Designing a Helical Minibinder for a Folate Pathway Kinase

A protein surface that mixes acidic, basic and nonpolar side chains poses a problem of matching: charges that lose water on binding need partners, while exposed hydrocarbon needs cover. The site on 2-amino-4-hydroxy-6-hydroxymethyldihydropteridine pyrophosphokinase from Pseudomonadota was such a surface, and the starting design faced it with two helices in 65 residues. All structures and binding effects described here were predicted by computer, and none was measured at the bench.

Target sequence: MSNALIAYIGIGANLGDARANVAEAVLRLGRMPDSAVEKVSSLYRTAPIDSSGDDYINAVVRIVTGLEAHALLAALHRIEAEHGRERPYRNAPRTLDLDLLLYDGQQIGTPLLQVPHPRLQQRAFVLVPLLELAPRIDIPGLGPARQFSAAVADQAISKIT

Starting binder: MSDEEFLDIVIVQMEKILREYRRERRERGRSGNDIEDLAELVREMAETLIDMIAMFLEEKRRERQ

Predicted structure:
Amino acid sequence: MSNALIAYIGIGANLGDARANVAEAVLRLGRMPDSAVEKVSSLYRTAPIDSSGDDYINAVVRIVTGLEAHALLAALHRIEAEHGRERPYRNAPRTLDLDLLLYDGQQIGTPLLQVPHPRLQQRAFVLVPLLELAPRIDIPGLGPARQFSAAVADQAISKIT
Amino acid sequence: MSDEEFLDIVIVQMEKILREYRRERRERGRSGNDIEDLAELVREMAETLIDMIAMFLEEKRRERQ
């Protein structure tokens, strides 16, 4: 692990037992190669994507990882896919999103991977739990993340734990 | 990675792109840019799929070494 770096992973789930799905995702993140979970934010409840969906449960996880950014992305994809195979019935919607938010201080711009994650500074369900873990964190290219708190203050979000 | 696992990952990622598109439309409300927004969605899905296939093929190549 000669190149271990800090990365931040966003978690979202909105169907089934969303709290249990988030907890399982954290465990699976800790089992990724060359990676360890360092800290997990509180869980937050936010509005669904559409008017008929369930609320989302969101969290952010800080990890230490020796994986390169695209290898980390691939590992996240595998966790999401494995979760999808555990659906309660055929055609059940998938309920787990894992997003790479920040990868050390890097800026990465490929179609597959954008780091910092696009619009993270515009969304309370990312920004609030991120600032819980790292109140003074910088968003590469934009400056301190805390400067965006006022811009998202009107977005409905509540801490669960 | 098996072909089946790769296909599952592709499906999951396309669904995420669609959810993000719907979220963005909700946040912005309707505007005069609906056709541009649709074009951006299609472009993002196509580019993502191309990159995922490339990563998969490279992984297969490394496994055969």

Binder helix 1 ran from target H77 and R78, past the acids E80, D97 and D99, to the arginines R119 and R123. Helix 2 lay against target P111 and L112. Each variant carried one or more replacements in the binder and was compared with the incumbent, the best design up to that point.

1. R19→Q replaced a helix 1 arginine that packed against target I49 and formed a salt bridge with D97. The modelled interface deteriorated, and the starting design remained the incumbent. The variant could not be placed on the target with confidence. Glutamine is shorter and uncharged, so losing the ion pair was a likely cause.

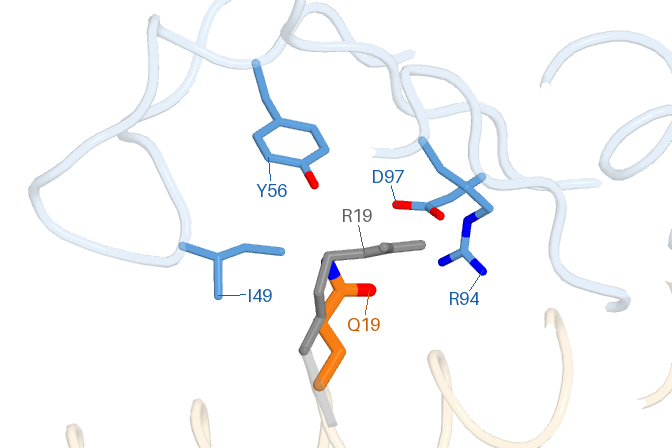
R19→Q near target I49, Y56, R94 and D97, with the old side chain in gray, the new one in orange and target residues in blue. Dashes in these pictures mark polar contacts in a single prediction; some don't hold up in repeat predictions, and the text doesn't count them.

2. D51→E lengthened a helix 2 acid that rested on target P111 and L112. The predicted gain was large, and the variant became the incumbent. E51 touched the same two residues, while binder V12 lost contact with target E80, so the contacts did not explain the gain. Glutamate's longer reach and greater preference for helices may have contributed.

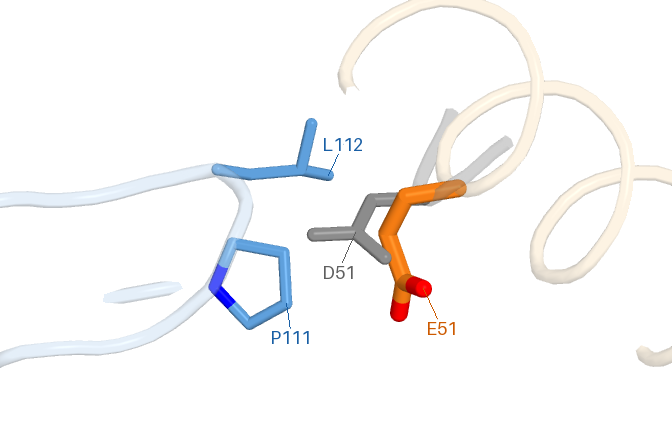
D51→E beside target P111 and L112.

3. Q13→L altered a helix 1 glutamine that packed against target H77 and hydrogen-bonded to both H77 and E80. A large predicted loss followed, and the variant was discarded. No reliable binding arrangement emerged. Leucine has similar bulk but no side-chain hydrogen bonds, which suggested that these target residues needed a polar partner.

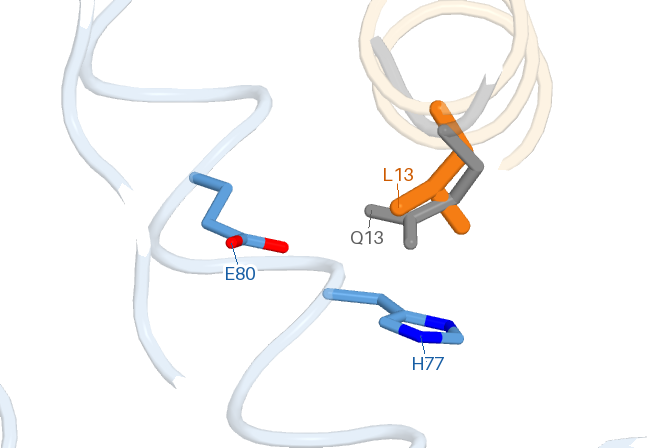
Q13→L overlaid on the earlier design's pose, with target H77 and E80.

4. D8→E + R19→E + E27→D changed three charged residues of helix 1. They had formed salt bridges with target R85, D97 and R123, respectively, and R19 also touched target I49 and T95. The modelled interface deteriorated sharply, so none was kept. The binder's position became uncertain. An acid at 19 would be expected to repel target D97, although the other replacements could have shared the blame.

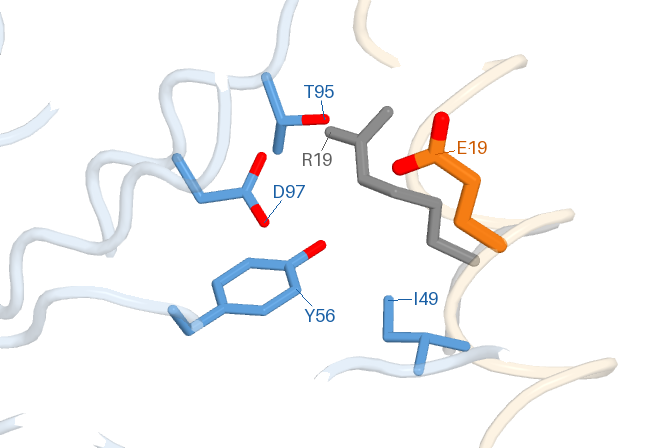
R19→E overlaid on the earlier design's pose, with target I49, Y56, T95 and D97.

5. R19→D + E20→Q involved the same arginine and its neighbor, a glutamate that bridged target R119 and R123. This variant was rejected with a large predicted loss. It too lacked a dependable bound structure. Both replacements probably disrupted charge matching, one by facing an acid with an acid and the other by neutralizing the partner of two arginines.

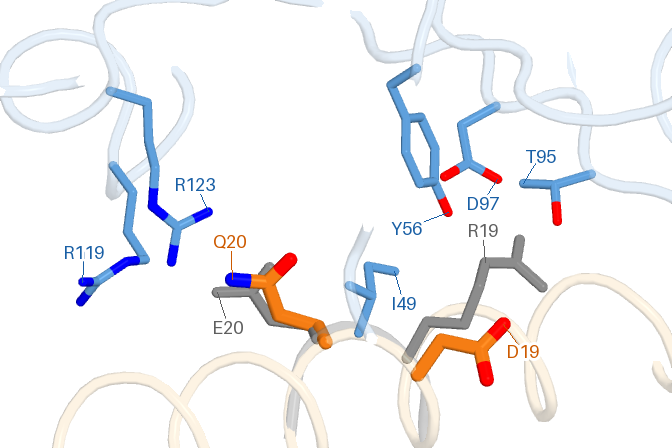
R19→D + E20→Q overlaid on the earlier design's pose, with target I49, Y56, T95, D97, R119 and R123.

6. E20→A changed only the glutamate paired with target R119 and R123. The incumbent stood, because the modelled interface deteriorated greatly. No convincing placement was found. Alanine suits a helix well, so the likelier cause was removal of a carboxylate that served two positive charges at once.

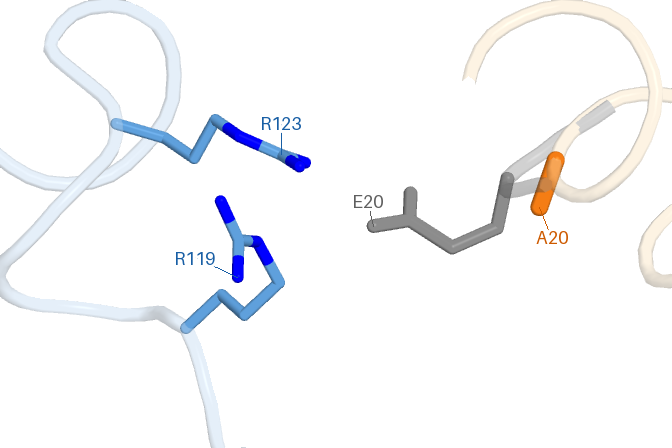
E20→A overlaid on the earlier design's pose, with target R119 and R123.

7. E47→A + M55→L + F56→H modified helix 2, where M55 packed against target L112 and the other two made no consistent contact in the incumbent. The modelled interface improved, and all three were carried forward. A47 now rested on target P111, L55 only grazed target H70 and L112, and H56 stayed clear. Binder T48 gained contact with L112, while binder E51 left P111 and hydrogen-bonded to target T110 and the backbone of L112. Binder E24 stopped packing against target R119. Helix 2 seemed to have settled more favorably on the loop, but no single replacement could be credited.

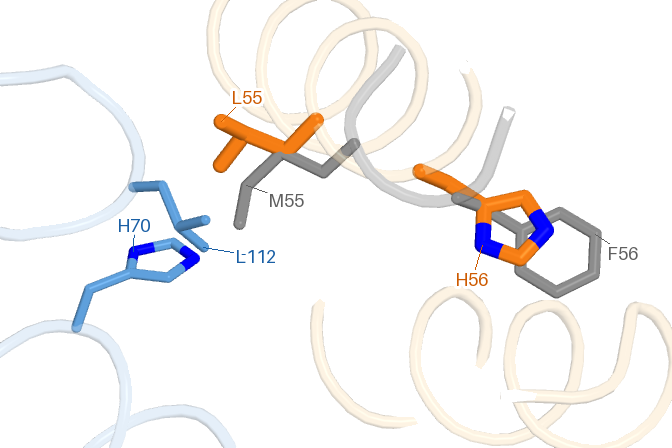
M55→L + F56→H, with target H70 and L112.

8. E27→K + A47→L reversed a charge paired with target R123 and enlarged the alanine on target P111. The prediction was essentially unchanged, and the incumbent was retained. K27 had no lasting partner, and L47 still touched P111. Binder R26 gained contact with target D50, whereas binder R22 lost its bridge to D50, and binder R19 and R23 lost packing against target I49 and R123, respectively. The bridge at 27 appeared dispensable, unless the leucine offset its loss.

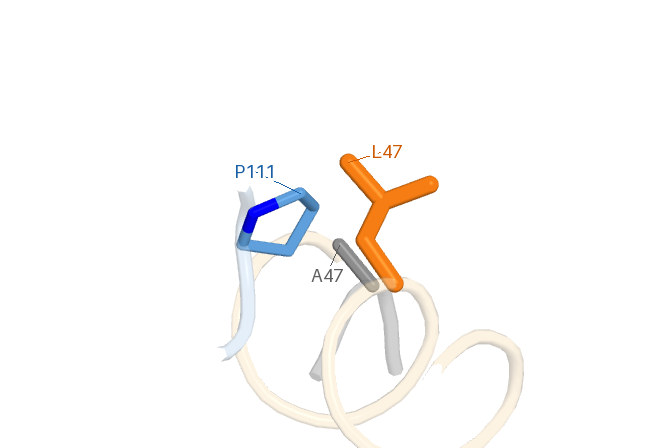
A47→L beside target P111.

9. V42→F + T48→V replaced a helix 2 valine with no regular target contact and a threonine lying against target L112. The result was a predicted gain, and this variant became the incumbent. F42 remained out of contact, while V48 packed against both P111 and L112. Valine resembles threonine with a methyl in place of the hydroxyl, which plausibly suited this nonpolar patch. An indirect contribution from F42 could not be excluded.

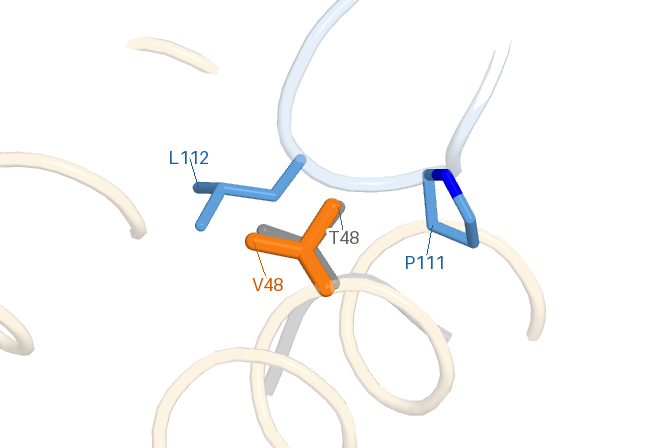
T48→V beside target P111 and L112.

10. A54→G removed a helix 2 methyl group that had no stable contact with the target. The modelled interface held level, and alanine was kept. G54 made no contact either, and glycine's usual cost to helix stability was not evident.

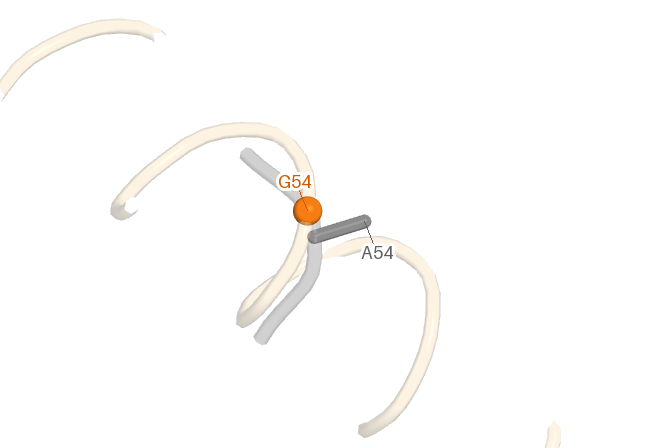
A54→G, with no target residue near enough to be drawn.

11. R22→E reversed the charge of a helix 1 arginine paired with target D50. There was no appreciable predicted gain or loss, and the incumbent stayed. E22 found no partner, and binder R19 lost its packing against target I49. The bridge to D50 apparently contributed little, perhaps because water competed well for both charges.

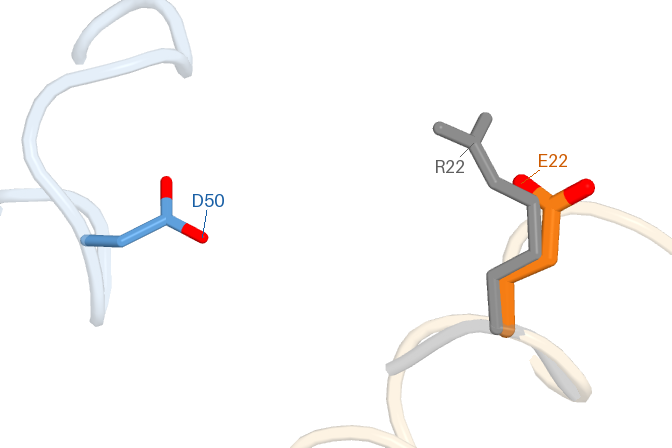
R22→E near target D50.

12. I9→Q + E44→L replaced a helix 1 isoleucine packed against target H77 and R78, together with a helix 2 glutamate that had no steady partner on the target. The pair brought a predicted loss and was dropped. Q9 touched only H77, L44 made no contact, and binder M1 lost its packing against R78. A polar amide may have covered this spot less well, though the effect of L44 was not separated.

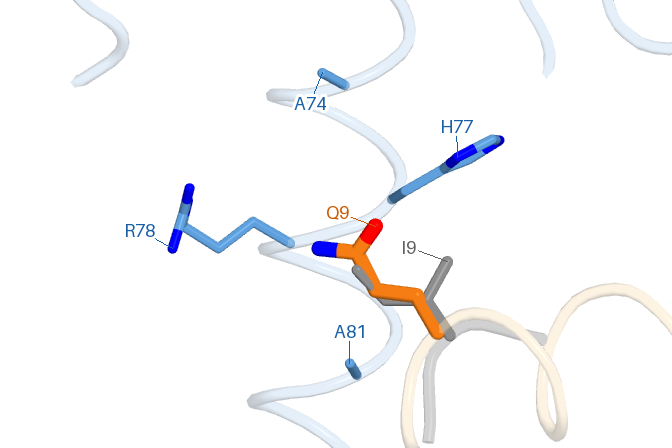
I9→Q among target A74, H77, R78 and A81.

13. V12→L + V48→S enlarged a helix 1 valine that brushed target E80 and A81, and replaced the valine on target P111 and L112. The modelled interface deteriorated severely, and neither replacement was adopted. The complex could not be modelled with confidence. Serine may have left the nonpolar patch poorly covered, leucine may have crowded the target helix, or both.

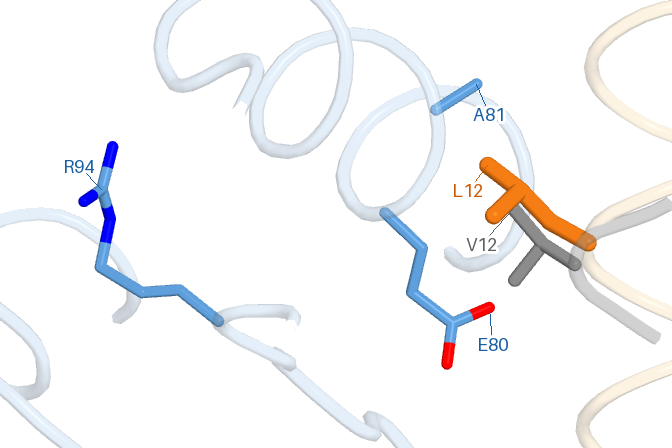
V12→L overlaid on the earlier design's pose, with target E80, A81 and R94.

14. I9→V + R26→H shortened the isoleucine on target H77 and R78 and replaced a helix 1 arginine that lightly touched target I49 and D50. Predicted binding was about the same, leaving the incumbent in place. V9 packed against H77 alone, H26 grazed I49, and binder M1 lost contact with R78. Variant 12 had lost the same R78 contacts, so their loss alone probably did not explain its outcome.

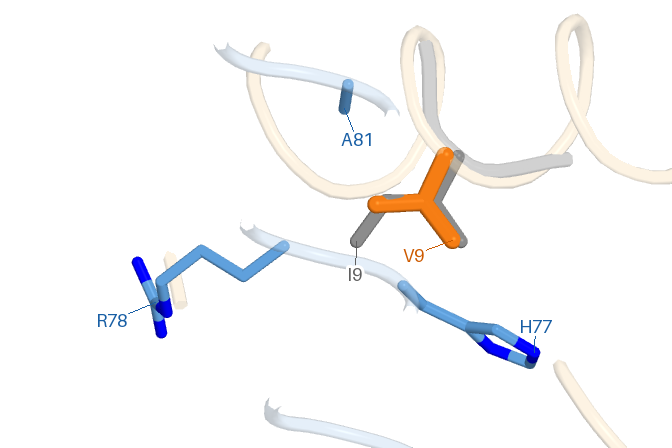
I9→V beside target H77, R78 and A81.

15. I9→Q + R28→E + M45→A again changed the isoleucine on target H77 and R78, now with two residues that lacked persistent target contacts. The modelled interface deteriorated, and the variant was set aside. Q9 kept only H77, while E28 and A45 touched nothing steadily. Binder E24 and E27 gained packing against target R119 and R123, respectively. Two losses with glutamine, against no change with valine, suggested a nonpolar preference at 9, although none of these replacements was tested alone.

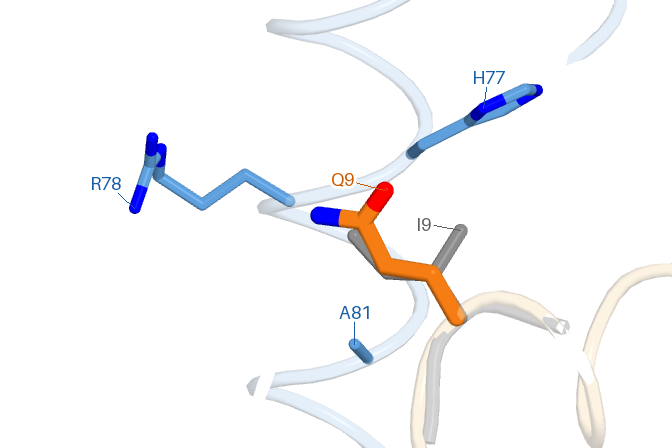
I9→Q beside target H77, R78 and A81.

16. M52→Q replaced a helix 2 methionine packed against target L112. The predicted loss was large, and methionine was retained. Q52 still touched L112, but binder A47 and V48 lost contact with target P111, and binder M1 with target R78. Binder E24 gained packing against target R119. The polar amide probably suited the leucine poorly and disturbed the seating of helix 2.

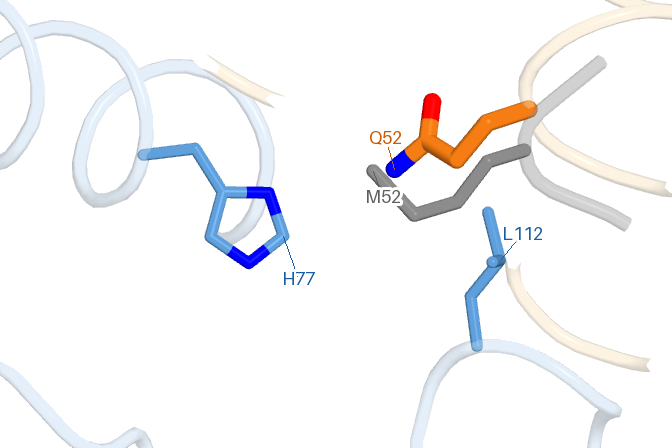
M52→Q near target H77 and L112.

The best design overall was variant 9, which combined V42→F + E47→A + T48→V + D51→E + M55→L + F56→H. All six replacements lay in helix 2. Its interface was modelled with confidence and represented a large predicted gain over the start.

Final binder: MSDEEFLDIVIVQMEKILREYRRERRERGRSGNDIEDLAELFREMAAVLIEMIALHLEEKRRERQ

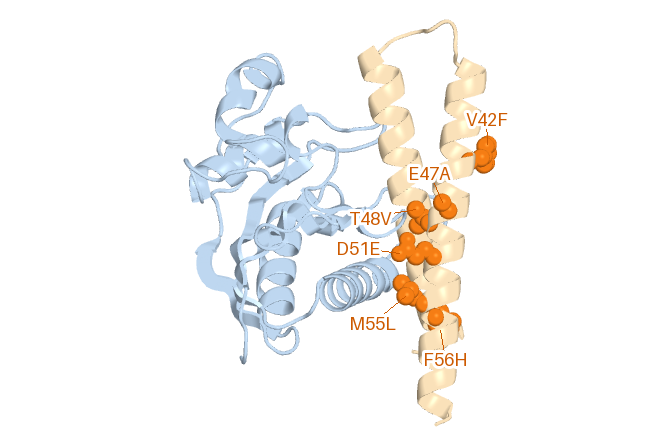
The final complex, with the target in pale blue, the binder in pale orange and side chains that differ from the start as orange spheres.

On helix 1, the predictions favored precise polar matching: glutamine at 13 for target H77 and E80, arginine at 19 for target D97, and glutamate at 20 for target R119 and R123. Binder K16, paired with target E80 and D99, and binder R23, packed against target I49, R123 and F125, also belonged to the interface but were never varied. Position 9 seemed to prefer a nonpolar side chain against target H77, while the salt bridges from 22 and 27 appeared to matter less.

On helix 2, the predictions favored nonpolar cover for target P111 and L112, supplied by methionine at 52, valine at 48 and alanine or leucine at 47. Glutamate was preferred to aspartate at 51, where it ultimately hydrogen-bonded to target T110 and the L112 backbone. The changes to avoid, by these predictions, were removing the hydrogen-bonding group at 13, neutralizing or reversing the charge at 19, removing the charge at 20, and introducing polar side chains at 52 or, less certainly, at 9 and 48.